# Nanobody recognition of a Spirosoma TonB family protein

A glutamine on one of the target's helices was the most distinctive residue of the site, hydrogen-bonded by two loops of the starting nanobody (VHH) at once. The target was a TonB family protein from Spirosoma, or possibly one domain of it. All structures and effects on binding described here were predicted by computation rather than measured.

Target sequence: MKTLILSLVAVALSMGQIHAQTLNDDHTFGEVVSKSIRYPELAHQQQKVSEAYVNFKVDAQGKITNMVILNASHVDKSFQQEINRVWQQLPPQSQKYQGDYVLPLSFVLDAKDKIKRAESDASILRQKSGQYTLLKEMVITGYL

Starting nanobody: EVQLVESGGGLVQAGGSLRLSCVASGITFGNGTQAWYRQPPGNERDWVATINGDQLIYADSVKGRFTVSRDNAKNTLYLQMNSLEPEDTATYYCWDNKEQIWGQGTLVTVSS

Backbone model:
């Protein structure tokens, strides 16, 4: 009983570490994004929040390319502009991260808040399942 | 031809300071985005600091000790490194976002 529970947890953690070992934990990506990205001032004043699914590639030279916000119709323009600004300036990543990624990026006004995911957005992620590495959500808090 | 050339590396005792320079030719840094990286012996390149127009950001490992700056009249990027520790030993590289190019690096060795 206890051994089976430990085995199941170990397998799950190992599989997660194989895929999530990774870009979000790397200083050159996770730290740079979190320190570069701002809560847009107009969105903050208007108390807007959003969750964006940022799809991008890391090519064979470590360059971040092909950024697309998969649910752009549900993401206010101010957030889209800020995401574009940061992605255009991201430094090269280690070549070991070559691949296709989706980063859930949430803009919230209280760190405890969670944005309810629209069914159309969830459907987009399901349809592309297996075509990308899903990164751990990154949360940008604007504070009231 | 676009080229970045780093200089100012060398051997320094722990607690010391160095200033690295990166001179660009064939491109103007302007208000663009440049960064410093370092590659410790036996490791991959790791991000150190970025300058991007009105934004300066630093890796947690160097914040408070290192300062990035840019002199556009000299087309030169600087990294002022203070309170150096043996863990700062690395080859330091300059990177430019617009041209997606690297310098050849300058070696910094910090001894105990």
């Amino acid at each position: 009983m206890k051994t089976l529970i430990l085995s199941l947890v170990a397998v799950a953690l190992s599989m997660g570490q194989i895929h999530a070992q990774t870009l979000n934990d790397d200083h050159t990506f996770g730290e740079v994004v979190s320190k570069s990205i701002r809560y847009p001032e107009l969105a903050h004043q208007q108390q807007k929040v959003s969750e964006a699914y940022v799809n991008f590639k890391v090519d064979a030279q470590g360059k971040i390319t092909n950024m697309v916000i998969l649910n752009a119709s549900h993401v206010d323009k101010s957030f889209q502009q800020e995401i574009n600004r940061v992605w255009q300036q991201l430094p090269p990543q280690s070549q070991k991260y070559q691949g296709d990624y989706v980063l859930p990026l949430s803009f919230v006004l209280d760190a405890k808040d969670k944005i309810k995911r629209a069914e159309s957005d969830a459907s987009i992620l399901r349809q592309k399942s297996g075509q990308y590495t899903l990164l751990k959500e990154m949360v940008i808090t604007g504070y009231l | 031809e676009v080229q970045l050339v780093e200089s100012g590396g060398g051997l320094v005792q722990a607690g010391g300071s160095l200033r690295l320079s990166c001179v660009a030719s064939g491109i103007t840094f302007g208000n663009g985005t440049q960064a410093w990286y370092r590659q410790p012996p036996g490791n991959e390149r790791d991000w150190v600091a970025t300058i991007n127009g009105d934004q300066l950001i630093y890796a947690d490992s160097v914040k408070g000790r290192f300062t990035v700056s840019r002199d556009n009249a000299k087309n030169t990027l600087y990294l002022q490194m203070n309170s150096l520790e043996p863990e700062d030993t690395a080859t330091y590289y300059c990177w430019d976002n617009k041209e997606q190019i690297w310098g050849q690096g300058t070696l910094v060795t910090v001894s105990s």

Residues were numbered sequentially along each chain, not by an antibody scheme. The glutamine, target Gln89, met binder Thr33 in CDR1 and Asn52 in CDR2. The binder's framework also took part: Trp47 lay against target Thr28, Glu31 and Val32, while Tyr37 and Trp102 joined Trp95 of CDR3 around target Pro91 and Pro92.

## 1. p.Gln55Leu

The p.Gln55Leu mutant, altered in CDR2, was predicted to bind less strongly than the starting design and was set aside. Binder Gln55 had hydrogen-bonded to the backbone of target Lys35 and Ser36, which a leucine side chain cannot do. That loss was a plausible cause, although the mutant could not be placed reliably on the target.

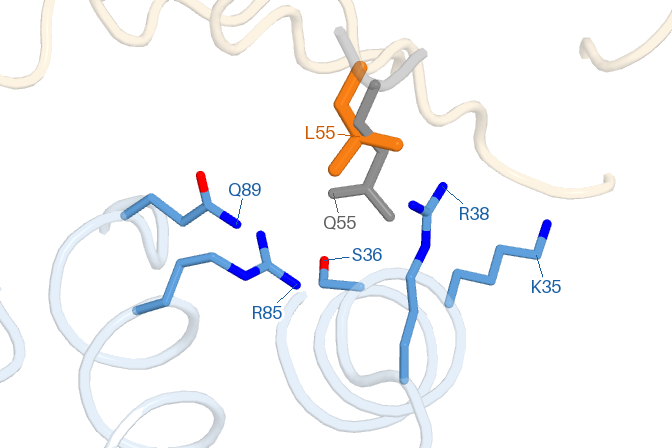
The p.Gln55Leu swap, with the old side chain in gray, the new one in orange, and target Lys35, Ser36, Arg38, Arg85 and Gln89 in blue. The close-ups each come from a single predicted structure, whose polar contacts are dashed; only those that persist from model to model count as bonds in the text.

## 2. p.Gln100Asn

The predicted effect of p.Gln100Asn, in CDR3, was favorable, and the swap was carried forward. The amide, now one methylene shorter, still rested against target Lys63. Elsewhere, target His27 gained a hydrogen bond with binder Asp46 and packing from binder Trp47, so the benefit may have come from a shift in how the nanobody sat.

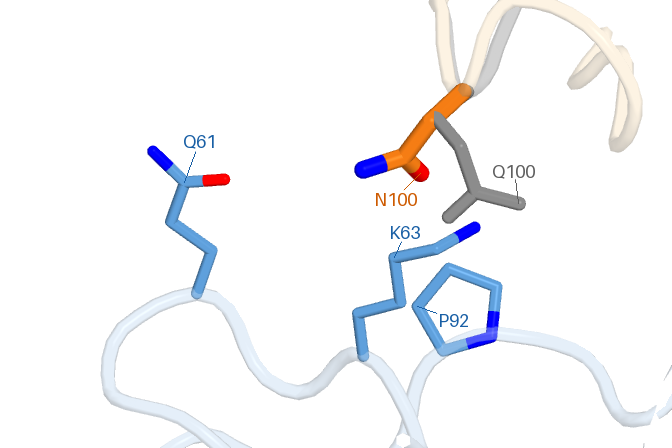
The p.Gln100Asn swap beside target Gln61, Lys63 and Pro92.

## 3. p.Asn97Gly

With p.Asn97Gly in CDR3, the binder was expected to associate less readily than the best design so far, so Asn97 stayed. Its hydrogen bond to the backbone of target Gln88 disappeared, and glycine made no lasting contact. Binder Ile57 also moved from target Val32 to Ser36. The swap probably removed an anchor and may have loosened the loop.

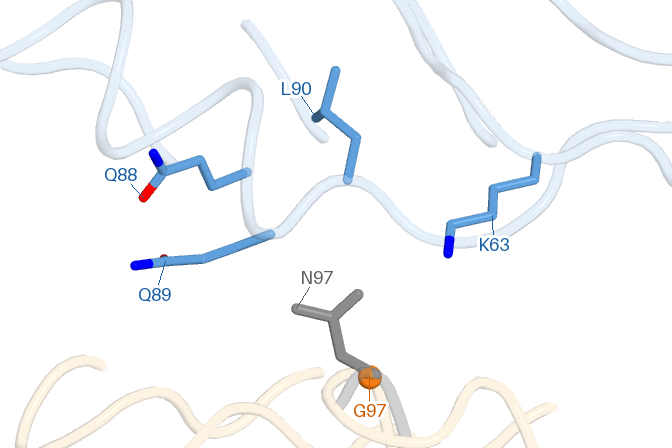
The p.Asn97Gly swap with target Lys63, Gln88, Gln89 and Leu90.

## 4. p.Gln55Leu

Tried again in the design carrying Asn100, p.Gln55Leu gave a computed interface that was likely worse than that of the best design so far. Here binder Gln55 hydrogen-bonded to target Arg85 as well as the backbone of Lys35 and Ser36. Leucine only grazed target Ser36, Arg38 and Arg85, suggesting that this polar patch offered little to a hydrocarbon side chain.

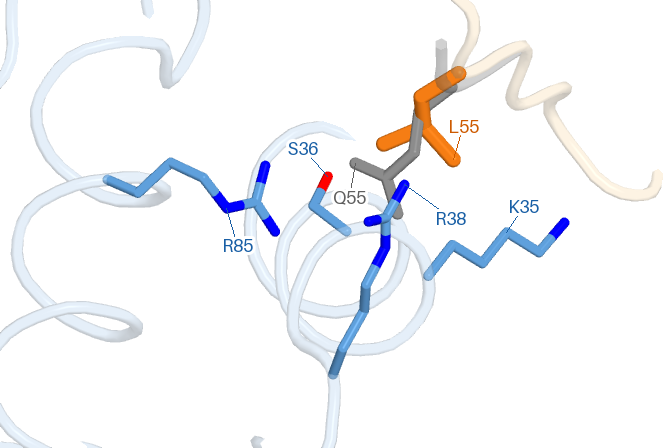
The p.Gln55Leu swap near target Lys35, Ser36, Arg38 and Arg85.

## 5. p.Ala59Ile

The CDR2 mutant p.Ala59Ile was predicted to bind less strongly and was dropped. Alanine had made only glancing contact with target His27, Glu31 and Lys35, whereas isoleucine packed against His27. The contacts did not explain why this added packing came at a cost.

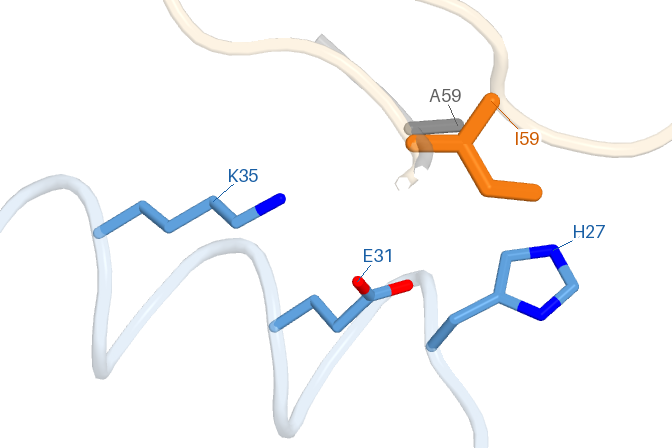
The p.Ala59Ile swap beside target His27, Glu31 and Lys35.

## 6. p.Ile57Glu

The modelled effect of p.Ile57Glu, also in CDR2, was strongly unfavorable. Binder Ile57 had lain against target Val32 and Lys35, and the mutant had no dependable binding geometry. Although glutamate might in principle pair with the lysine, placing a charge over the nonpolar valine probably cost more than such pairing could repay.

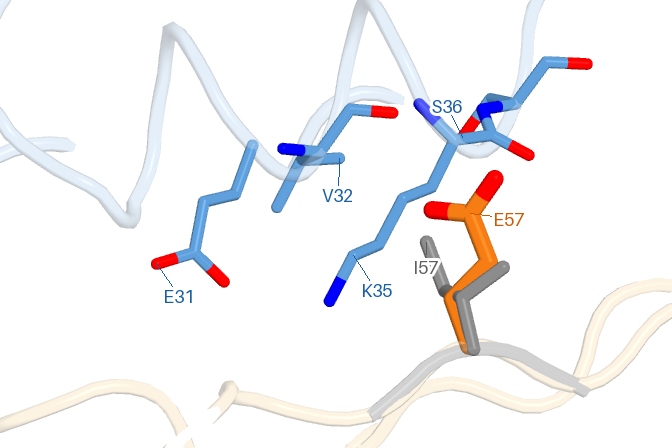
The p.Ile57Glu mutant laid onto the earlier design's pose, with target Glu31, Val32, Lys35 and Ser36.

## 7. p.Thr33Val

The CDR1 mutant p.Thr33Val was expected to associate less readily than the best design so far. Valine preserved threonine's packing against target Gln89 but lost the hydrogen bond to it. Because the two side chains have nearly the same shape, with a methyl replacing the hydroxyl, the comparison pointed to that bond as a useful one.

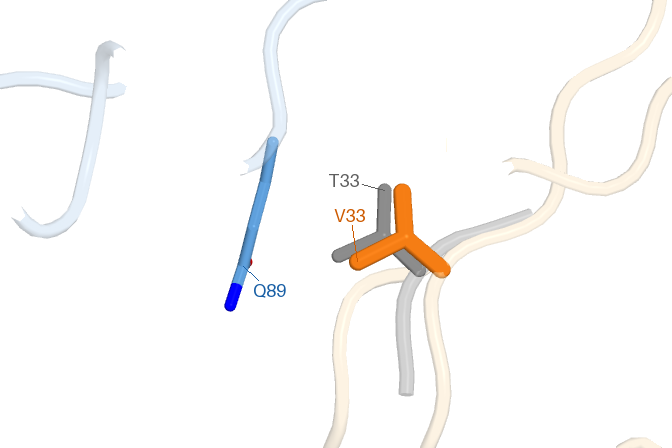
The p.Thr33Val swap next to target Gln89.

## 8. p.Asn52Phe

The computed interface of p.Asn52Phe, in CDR2, was likely better than that of the best design so far, and the swap was kept alongside Asn100. Asparagine had hydrogen-bonded to and packed against target Gln89. Phenylalanine gave up the bond but retained the packing and extended it to target Val32 and Ser36. A ring broad enough to span both helices apparently outweighed the lost polar contact.

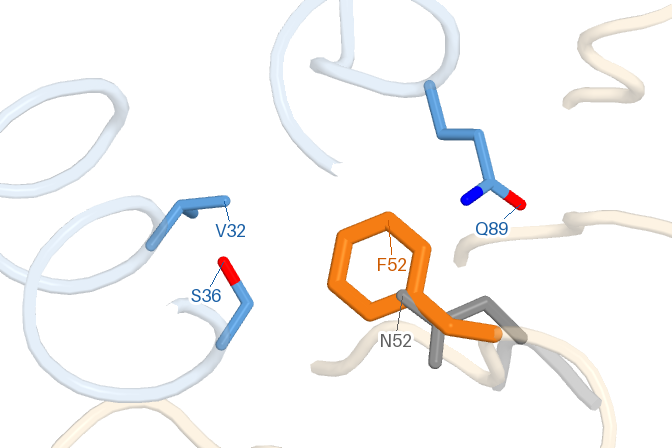
The p.Asn52Phe swap with target Val32, Ser36 and Gln89.

## 9. p.Thr33Phe

The p.Thr33Phe mutant was predicted to bind less strongly than the best design so far. Its ring reached target Gln89, Leu90 and Pro91, but the hydrogen bond to Gln89 was gone. Binder Phe52 and Gln55 lost interactions with target Ser36, and binder Trp47 left target His27. Binder Glu44 gained packing against target Lys96, while the binder's own Lys63 approached the like charge of target Lys35. The ring seemed to have shifted the wider interface.

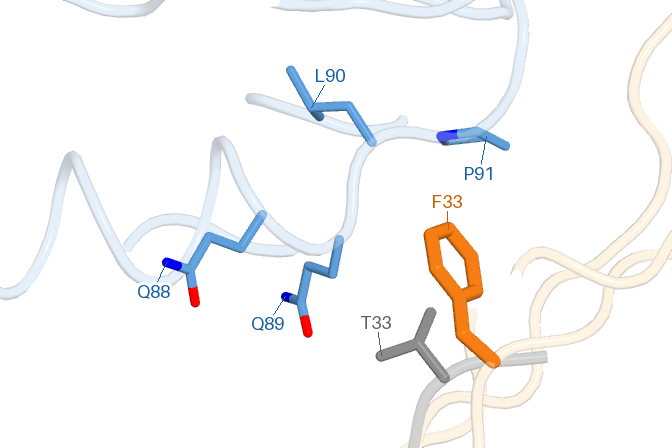
The p.Thr33Phe swap near target Gln88, Gln89, Leu90 and Pro91.

## 10. p.Asn100Glu

The predicted effect of p.Asn100Glu on binding was strongly unfavorable. Binder Asn100 had by now only brushed target Lys63 and Pro92, whereas glutamate packed against that lysine and formed a salt bridge with it. However, binder Asn97 lost its hydrogen bonds to target Lys63 and the Gln88 backbone, and binder Trp47 lost its packing against target His27. The new ion pair may have displaced more valuable contacts.

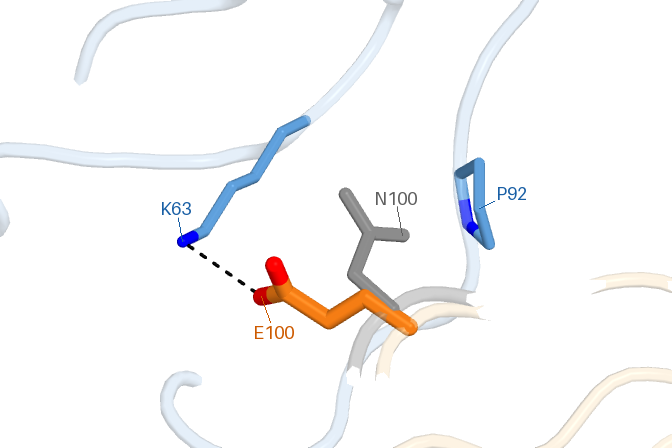
The p.Asn100Glu swap beside target Lys63 and Pro92.

## 11. p.Thr33Ile

The p.Thr33Ile mutant was expected to associate far less readily than the best design so far. Isoleucine is branched like threonine but lacks the hydroxyl that bonded to target Gln89. No trustworthy arrangement of the complex emerged, so it remained unclear why the penalty exceeded those of valine and the larger phenylalanine.

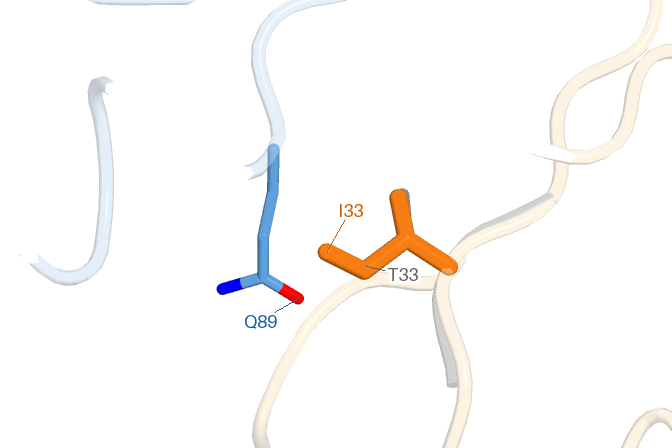
The p.Thr33Ile mutant laid onto the earlier design's pose, with target Gln89.

## 12. p.Thr33His

For p.Thr33His, the computed interface was likely far worse than that of the best design so far. The mutant's position on the target was too uncertain to assign contacts. Histidine can form hydrogen bonds, so polarity alone appeared insufficient here; its ring presumably could not reproduce the short reach of threonine's hydroxyl to target Gln89.

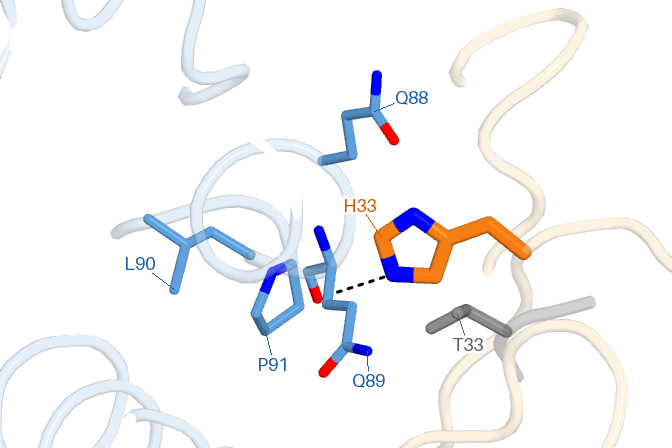
The p.Thr33His swap with target Gln88, Gln89, Leu90 and Pro91.

## 13. p.Phe52Val

The p.Phe52Val mutant was predicted to bind much less strongly, and Phe52 stayed. Valine still touched target Gln89 but no longer reached Val32 or Ser36. Binder Thr33 also lost both its interactions with target Gln89, and binder Gln55 lost its bond to the target Ser36 backbone. The position seemed to need size as well as hydrophobicity, perhaps because the ring steadied neighboring contacts.

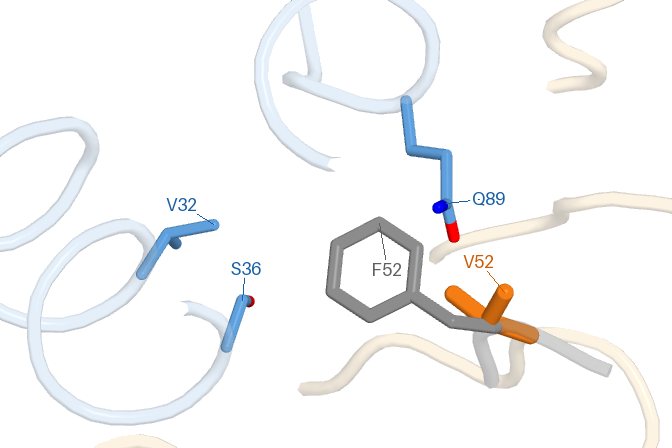
The p.Phe52Val swap near target Val32, Ser36 and Gln89.

## 14. p.Gln55Asp

The modelled effect of p.Gln55Asp was unfavorable. Aspartate formed a salt bridge with target Arg38, but surrendered glutamine's packing against Ser36 and its hydrogen bonds to Arg85 and the backbone of Lys35 and Ser36. Binder Tyr37 gained packing against target Pro92, while binder Asn97 lost its bond to target Lys63. Like leucine, aspartate has no side-chain hydrogen-bond donor, which may explain why neither could replace glutamine.

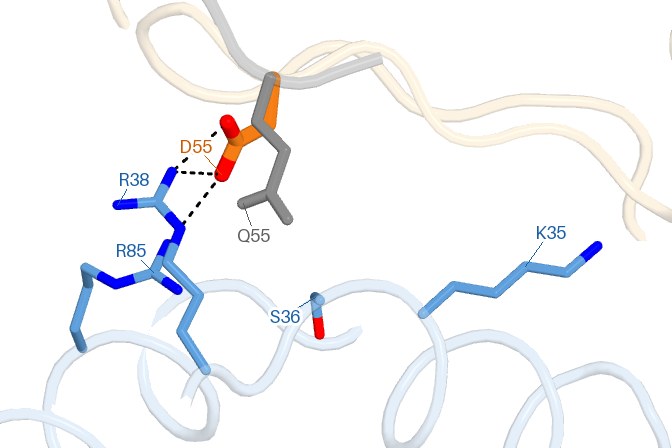
The p.Gln55Asp swap beside target Lys35, Ser36, Arg38 and Arg85.

## 15. p.Asn97Trp

The p.Asn97Trp mutant was expected to associate far less readily than the best design so far. Binder Asn97 had hydrogen-bonded to target Lys63 and the Gln88 backbone, and the tryptophan mutant yielded no convincing complex. Together with the glycine result, this suggested that the position suited a compact polar side chain.

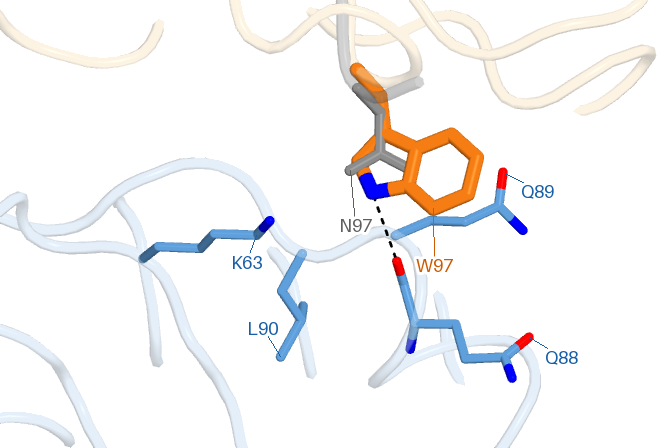
The p.Asn97Trp swap with target Lys63, Gln88, Gln89 and Leu90.

## 16. p.Thr50Met

The computed interface of p.Thr50Met, in CDR2, was likely better than that of the best design so far, and the swap was kept. Threonine had scarcely reached target Pro91, whereas methionine packed against both Pro91 and Val32. Its long, flexible side chain probably filled a nonpolar gap between them. Binder Phe52 also gained contact with target Val86, and new hydrogen bonds joined binder Asp46 to target Thr28 and the binder Gly53 backbone to target Gln89.

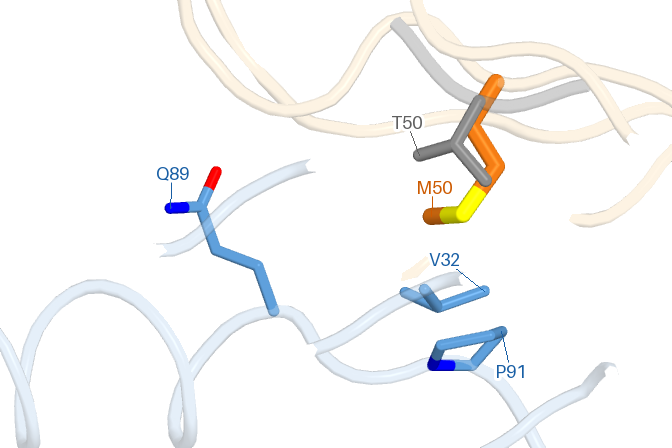
The p.Thr50Met swap near target Val32, Gln89 and Pro91.

## The resulting design and the preferences of the site

The best design overall was p.Thr50Met + p.Asn52Phe + p.Gln100Asn. Its interface was modelled with confidence and predicted to be far better than that of the starting nanobody.

Final nanobody: EVQLVESGGGLVQAGGSLRLSCVASGITFGNGTQAWYRQPPGNERDWVAMIFGDQLIYADSVKGRFTVSRDNAKNTLYLQMNSLEPEDTATYYCWDNKENIWGQGTLVTVSS

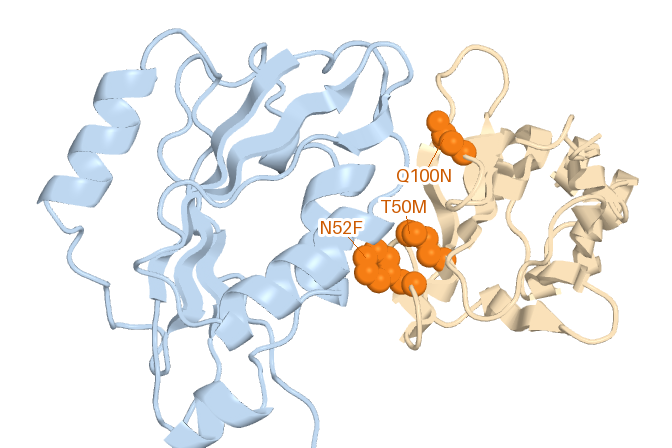
The whole final complex, with the target in pale blue, the binder in pale orange, and the side chains that differ from the start as orange spheres.

The predictions favored nonpolar coverage of target Val32 and its surroundings: a long, flexible side chain at binder position 50 reaching across to target Pro91, an aromatic ring at 52 spanning the two helices, and isoleucine at 57. Binder Tyr37, Trp47, Trp95 and Trp102 supplied further aromatic packing, and binder Asp54 and Asp60 paired with target Arg38 and Lys35, respectively, although none of these positions was varied.

Around this core, the predictions favored closely fitted hydrogen bonds: binder Thr33 to target Gln89, binder Gln55 to target Arg85 and the Ser36 backbone, and binder Asn97 to the target Gln88 backbone. At the binder's more peripheral positions, alanine was preferred to isoleucine at 59, and asparagine to glutamine or glutamate at 100. The changes predicted to be worth avoiding were a negative charge at 57, a small aliphatic side chain at 52, nonpolar or bulky replacements for the polar anchors, and salt bridges at 55 or 100 gained at the expense of existing hydrogen bonds.